The target is a bacterial protein containing a co-chaperone DjlA N-terminal domain, and the sequence used may represent just one domain: MFEVSLENEFINELSQGSRSWLAKAIGVVILADGQVDNEELISLRAAISFLEDESEIVELVTAVKSRSKLDLGRIDERMDRAATIYFYLATVITINGRVTREEADLFKGIAGKLGLPPEYAKSVLQWASDVMKLNKQRNQLIKAAKELRPQYY

The starting binder is a nanobody (VHH) of 123 residues: EVQLVESGGGLVQPGGSLRLSCAASGFTFSLYFMSWVRQAPGKGLEWIGRINMGGYTKYNPSLKSLVTISRDNSKNTLYLQMNSLRAEDTATYYCARNDPLTIDGPLGGLDYWGQGTTVTVSS

A model of the two together, with the target as the first chain:
């Protein structure tokens, strides 16, 4: 039930600078995990779709594949757009069903770059944690159904 | 399955113009770079240019003044406009998909190719 995604209309409303920032932010989140798996490659491919400049795409892809550090600056965005971006980044950081301490600390730091207050960032991180718990519970209930027998009423 | 189908080739007189199309299917077109490559009879492959997802282009310097590459992501279609054609432009023209994760020079990272469309420049 984790359904936050970025619509093409939202992406198209962002400035070129904001799209560049978003793509780099996804790269930063991918690099925080220390391993690149298939889900992270899907996220990277989505991130480069936000970019128009070929040199910027090559730079991002090279940095992620070589595990080079990416520097993420501040961004000046409308707070509702900043919040939308932050919720989306929460989907990227939680895609594997767990969040490391390093990823959580990085995620809190990203809120500062977006201009989001620390208490707001805590609320979003708590929301992301709760979604992961609910997804785990759903999976556990589905697995438990193997032991059920039909009961019609 | 990935499919790339070129069209628009044919006979054209010297000095003429021609627009080639490439219809793409079986993949998310907007997530890939696309290239045009040509091969004259009895010759090797010659890279024409590349277009990224957002429409920015990079061209073979020797062909830059003769060609324009464009794309329409809503139609999954790649285009090549060619002007002031000469007999030496007679070739089979290929559409090819470029994975942005594997780009390596003009011809590196081209993972799927069309069947080609033939352009003949002759009186």
């Amino acid at each position: 039930m984790f359904e936050v995604s970025l619509e093409n209309e939202f992406i198209n409303e962002l400035s070129q600078g904001s799209r560049s920032w978003l793509a780099k932010a996804i790269g930063v989140v991918i690099l925080a995990d220390g391993q690149v798996d298939n889900e992270e490659l899907i996220s990277l491919r989505a991130a480069i779709s936000f970019l128009e400049d070929e040199s910027e795409i090559v730079e991002l892809v090279t940095a992620v594949k070589s595990r080079s550090k990416l520097d993420l600056g501040r961004i000046d965005e409308r707070m509702d757009r900043a919040a939308t971006i932050y919720f989306y980044l929460a989907t990227v950081i939680t895609i594997n069903g767990r969040v490391t301490r390093e990823e959580a600390d990085l995620f809190k730091g990203i809120a500062g770059k977006l201009g989001l207050p620390p208490e707001y960032a805590k609320s979003v991180l708590q929301w992301a944690s709760d979604v992961m718990k609910l997804n785990k519970q759903r999976n556990q209930l589905i697995k438990a159904a193997k032991e059920l027998r039909p009961q019609y009423y | 399955e990935v499919q790339l189908v070129e069209s628009g080739g044919g006979l054209v007189q010297p000095g003429g113009s021609l627009r080639l199309s490439c219809a793409a299917s079986g993949f998310t077109f907007s997530l890939y770079f696309m290239s045009w490559v040509r091969q004259a009879p009895g010759k090797g492959l010659e890279w024409i240019g590349r277009i990224n997802m957002g429409g920015y282009t990079k061209y073979n310097p020797s062909l830059k003044s003769l060609v324009t590459i464009s794309r329409d992501n809503s139609k999954n279609t790649l285009y090549l406009q060619m002007n002031s054609l000469r007999a030496e432009d007679t070739a089979t023209y290929y559409c090819a998909r470029n994975d942005p994760l594997t780009i390596d020079g003009p011809l590196g990272g081209l993972d799927y190719w069309g069947q080609g469309t033939t352009v003949t420049v002759s009186s």

The site is largely helical. In it, the target's nonpolar Leu41, Ala46, Ile48, Phe50 and Ile57 are interspersed with polar Ser49, basic Arg45 and Lys65, and acidic Glu52 and Glu54. Numbering runs sequentially along each chain and follows no antibody scheme. All structures and changes in binding described here are computed, and none has been measured. Each variant is made from the best design so far, called the template, and compared with it.

Y56Q replaces a tyrosine in the binder's CDR2. Its partners are unknown, because the starting nanobody cannot be placed reliably on the target. Predicted affinity is lower. The variant's position is also uncertain, so no contact accounts for the loss, and Tyr56 stays.

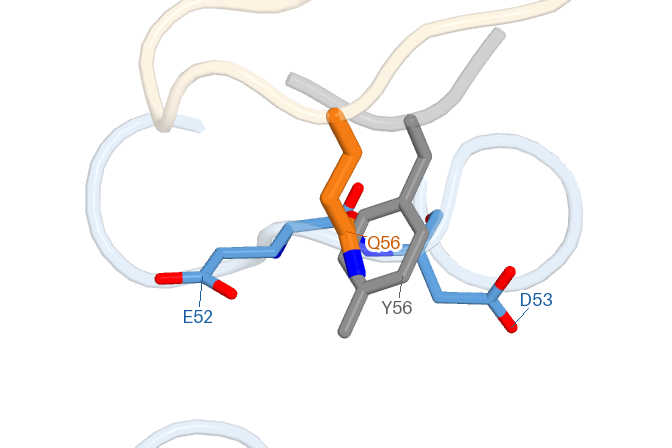
Y56Q is shown with target Glu52 and Asp53, with the old side chain gray, the new one orange and target residues blue. Throughout, dashed lines are the polar contacts of just the one model drawn; the discussion ignores those that don't recur across predictions.

R50N exchanges the long, cationic Arg50 of CDR2, likewise without assignable contacts, for a short neutral amide. The substitution is computed to be unfavorable. No dependable binding geometry emerges to show whether charge or reach matters.

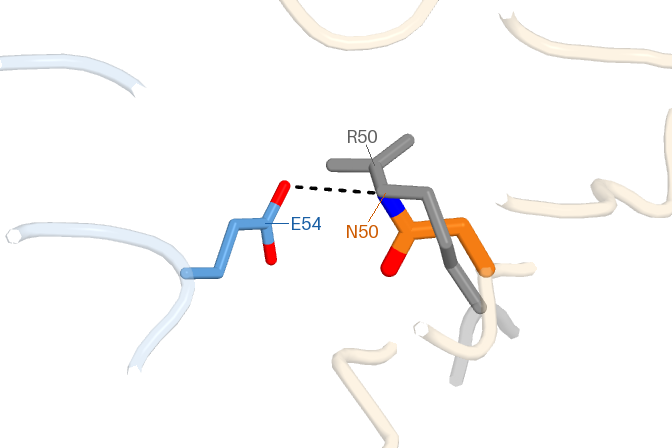
R50N is shown with target Glu54.

R50H puts an imidazole ring in place of the same arginine. Predicted binding is weaker, and the complex remains poorly defined. Histidine and asparagine are both shorter than arginine and largely uncharged, which suggests a preference for a long, basic side chain.

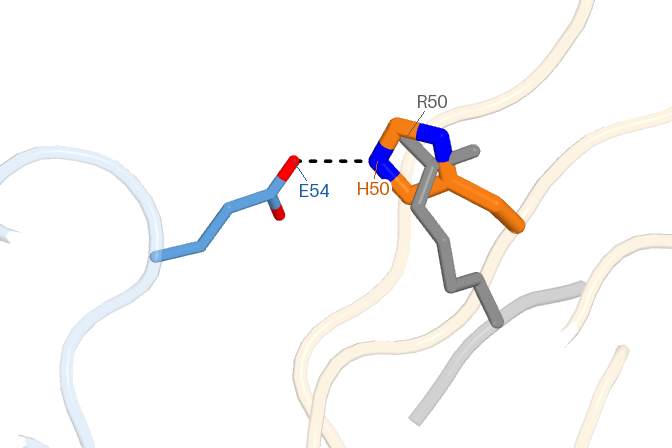
R50H appears alongside target Glu54.

Y56E introduces a carboxylate at binder Tyr56, whose partners are still unresolved. This is expected to reduce affinity. Again there is no trustworthy structure, but since neutral glutamine also falls short, loss of the aromatic ring is a simpler explanation than charge alone.

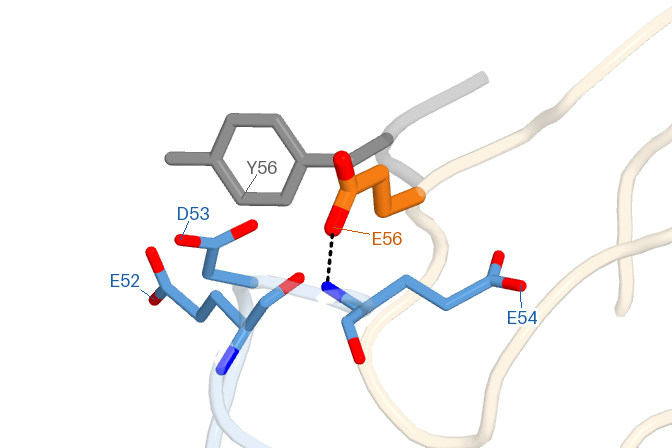
Y56E is drawn with target Glu52, Asp53 and Glu54.

M53V trades the flexible Met53 of CDR2, which has no established contacts, for a compact, β-branched valine. The substitution is predicted to stabilize the complex, and the variant becomes the template. The nanobody now adopts a defined position, with Val53 resting against target Ser49 and Phe50 and sharing a hydrogen bond with Ser49, main chain to main chain. Methionine has the same backbone groups, so valine probably helps by letting the loop approach closely enough to use them.

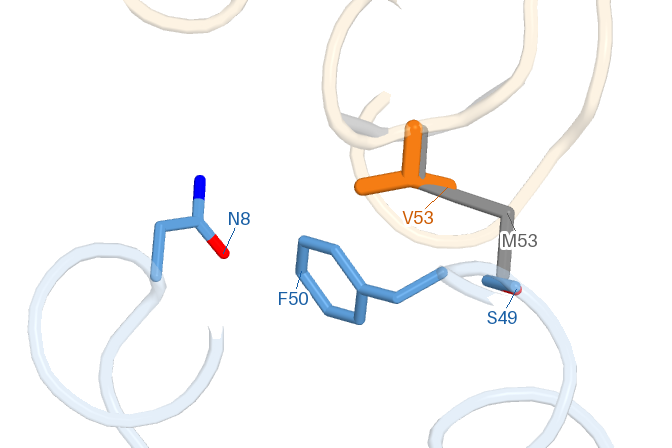
M53V is shown with target Asn8, Ser49 and Phe50, with the old binder superimposed on the new pose.

I103K places an amine in CDR3, where Ile103 lies against target Glu54. Predicted affinity is much lower. Although lysine might have paired with the glutamate, the variant has no well-defined binding mode. The position may need a nonpolar side chain, and a nearby opposite charge evidently does not guarantee a useful ion pair.

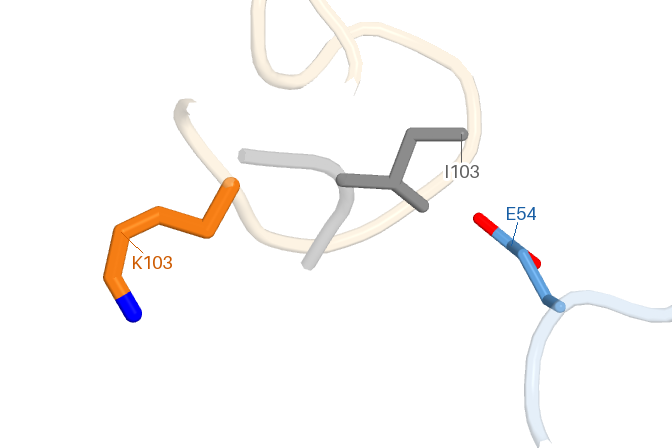
I103K is drawn with target Glu54.

D99Q neutralizes and lengthens Asp99, the CDR3 residue that forms a salt bridge with target Arg45. The change is computed to be strongly unfavorable, and the nanobody's placement becomes uncertain. An amide can accept hydrogen bonds from arginine but cannot balance its charge, so the salt bridge is probably an anchor of the interface.

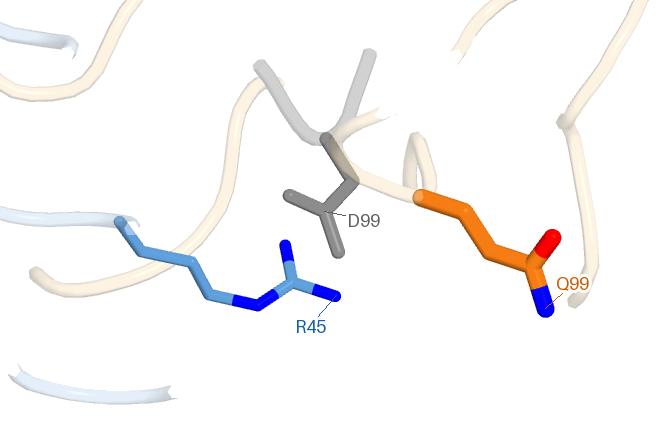
D99Q is shown with target Arg45.

R50Y substitutes a phenol ring at binder Arg50, which in this template forms a salt bridge with target Glu54. Predicted binding is far weaker, with no reliable orientation for the variant. Tyrosine has bulk and a hydrogen-bond donor, yet like asparagine and histidine it lacks a permanent positive charge. Pairing with Glu54 is a plausible reason why arginine outperforms all three.

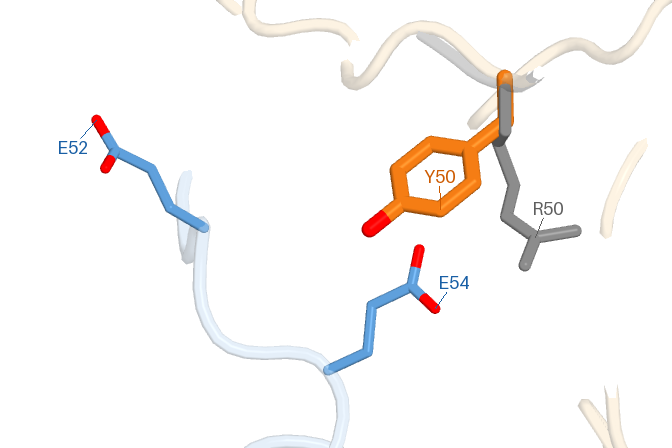
R50Y is shown with target Glu52 and Glu54, with the variant overlaid on the earlier design's pose.

L31D makes CDR1 more acidic at a leucine that contacts target Ala46. It is predicted to destabilize the complex. Asp31 only grazes target Arg45, and the effects spread: binder Phe33 leaves target Ser49, while binder Asn52 and Val53 lose their hydrogen bonds to the backbones of target Phe50 and Ser49, respectively. A carboxylate is costly to desolvate beside a methyl group, which may unsettle the neighboring loops.

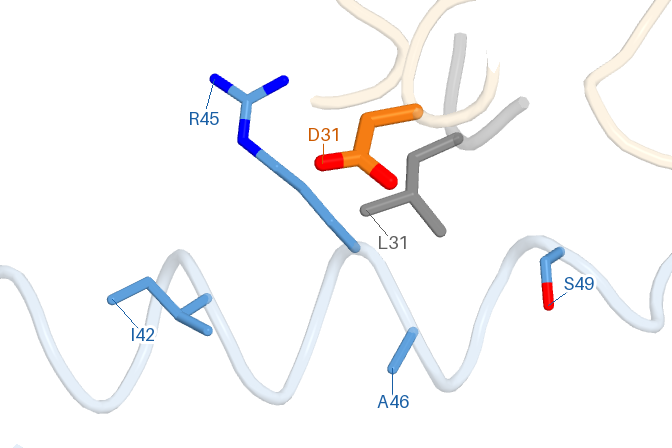
L31D appears with target Ile42, Arg45, Ala46 and Ser49.

L31H replaces the same leucine, next to target Ala46, with a flat, polar ring. Predicted affinity is higher, and His31 joins Val53 in the template. The backbone of His31 forms a hydrogen bond to target Ser49. Because the ring does not make this bond, its contribution is probably indirect, through the way it seats CDR1.

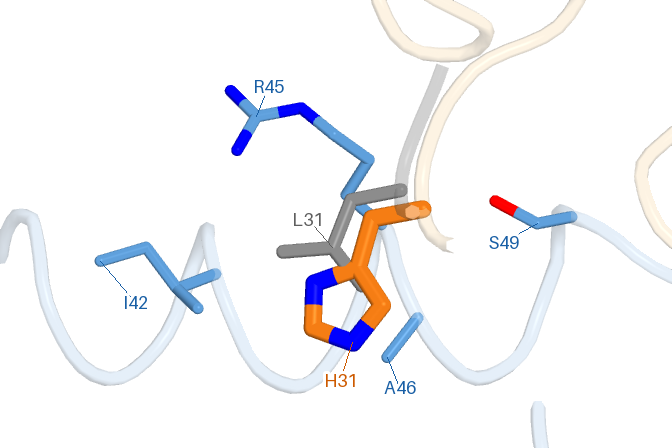
L31H appears with target Ile42, Arg45, Ala46 and Ser49.

I103L moves a methyl branch in binder Ile103, which now only brushes target Glu54 and Val58. The substitution is expected to enhance affinity and is carried forward. Leu103 settles against Glu54, although binder Leu101 gives up its contact with target Val61. The two isomers are alike in size and hydrophobicity, so the gain probably reflects shape, with leucine better fitting the glutamate's aliphatic stem.

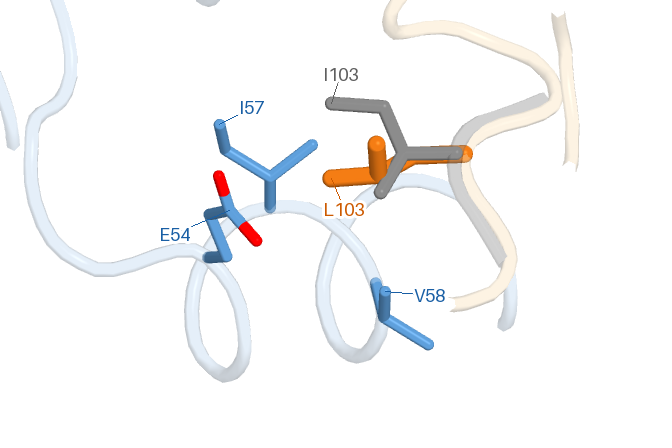
I103L is drawn with target Glu54, Ile57 and Val58.

H31D brings aspartate into the updated template, where His31 both touches target Ala46 and bonds through its backbone to Ser49. The result is computed to be highly unfavorable. Asp31 makes only marginal contact with target Arg45, and the nanobody shifts. Binder Tyr32 loses its hydrogen bond and packing with Arg45, and binder Phe33 parts from Ser49. In both backgrounds, an acid here seems to disturb the interface without gaining a salt bridge.

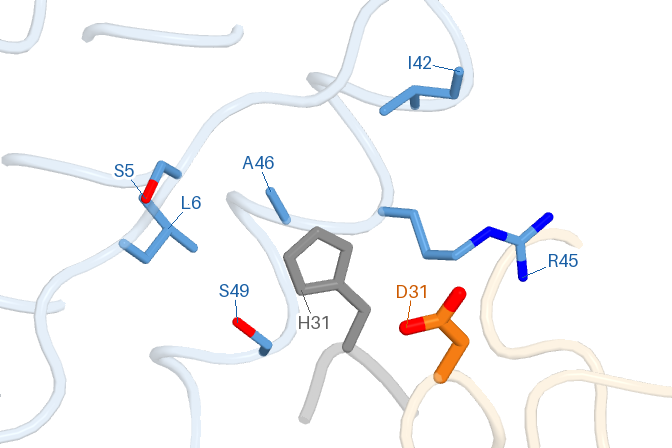
H31D is shown with target residues including Arg45, Ala46 and Ser49.

Y32H shortens the CDR1 aromatic residue that lies along target Arg45 and hydrogen-bonds to it. This is predicted to destabilize the complex greatly. His32 finds no persistent partner, binder His31 loses its hold on target Ala46 and Ser49, and binder Phe33 also separates from Ser49. Renewed contact between binder Leu101 and target Val61 does not compensate. Tyrosine's reach and hydroxyl probably secure this whole stretch of CDR1.

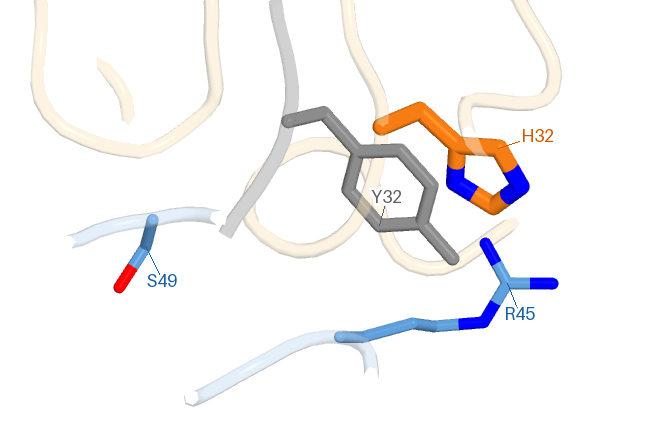
Y32H is drawn with target Arg45 and Ser49.

H31V sets a small aliphatic group where binder His31 meets target Ala46 and Ser49. Predicted binding is much weaker. Val31 still contacts Ala46, and binder Leu101 regains target Val61, but the backbone hydrogen bond to Ser49 is gone. Nonpolar contact alone thus appears insufficient, consistent with the earlier preference for histidine over leucine.

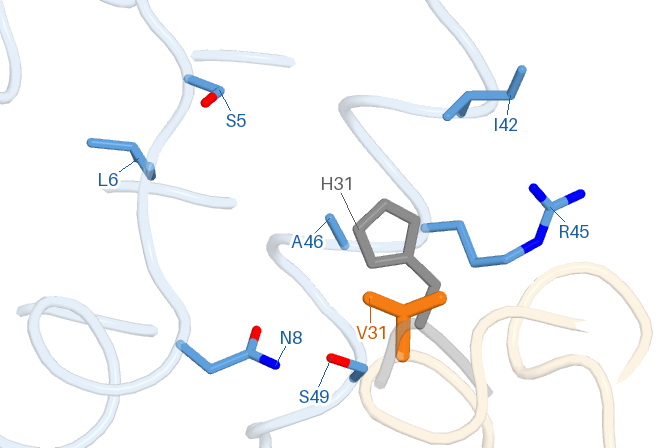
H31V is shown with target residues including Ile42, Ala46 and Ser49.

H31K offers a flexible cation in place of that histidine and its contacts with target Ala46 and Ser49. It is expected to reduce affinity sharply. Lys31 has no lasting contact with the target, binder Tyr32 disengages from target Arg45, and binder Asn52 loses its hydrogen bond to the backbone of target Phe50. Repulsion from Arg45 may contribute, but the poor showing of both charges points more broadly to the fit of the histidine ring.

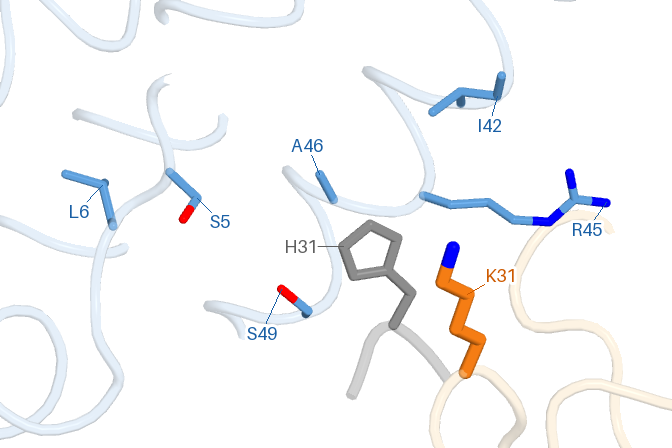
H31K is shown with target residues including Arg45, Ala46 and Ser49.

The best design overall is M53V+L31H+I103L, with far stronger predicted binding than the starting nanobody and an interface modelled with moderate confidence: EVQLVESGGGLVQPGGSLRLSCAASGFTFSHYFMSWVRQAPGKGLEWIGRINVGGYTKYNPSLKSLVTISRDNSKNTLYLQMNSLRAEDTATYYCARNDPLTLDGPLGGLDYWGQGTTVTVSS

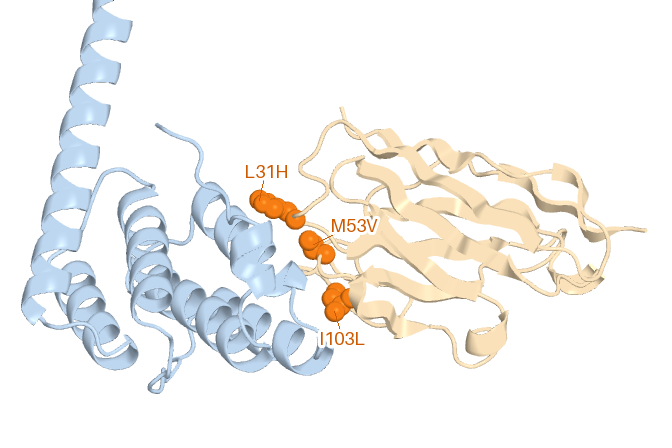
The final complex shows the target in pale blue, the binder in pale orange and the side chains that differ from the start as orange spheres.

The predictions favor a binder that answers two charges on this target. Target Arg45 takes an acidic partner, Asp99, together with a hydrogen bond from Tyr32 and packing from Tyr32, Pro100 and Leu101. Target Glu54 takes the basic Arg50 and Lys58, with nonpolar Leu103 alongside.

Around target Ser49 and Phe50, the preference is for close fit and hydrogen bonds involving the backbone. Histidine is favored at binder position 31 and compact valine at 53, while Asn52 bonds to the main chain of target Phe50 and Leu51. Further packing comes from binder Phe33 on target Ser49 and Ile57, from the aromatic Tyr56 on target Glu52, and from Leu101 on target Leu41 and Leu44. The roles of binder Phe33, Asn52, Lys58, Pro100 and Leu101 rest on modelled contacts alone, since no variant alters them.

The predictions disfavor removing the charge of binder Arg50 or Asp99, replacing Tyr32 or Tyr56 with smaller polar residues, and putting aspartate, lysine or valine at position 31 or lysine at 103. Modelled affinity here benefits from keeping the existing salt bridges and refining side-chain shape around them, and it falls with every new charge tried.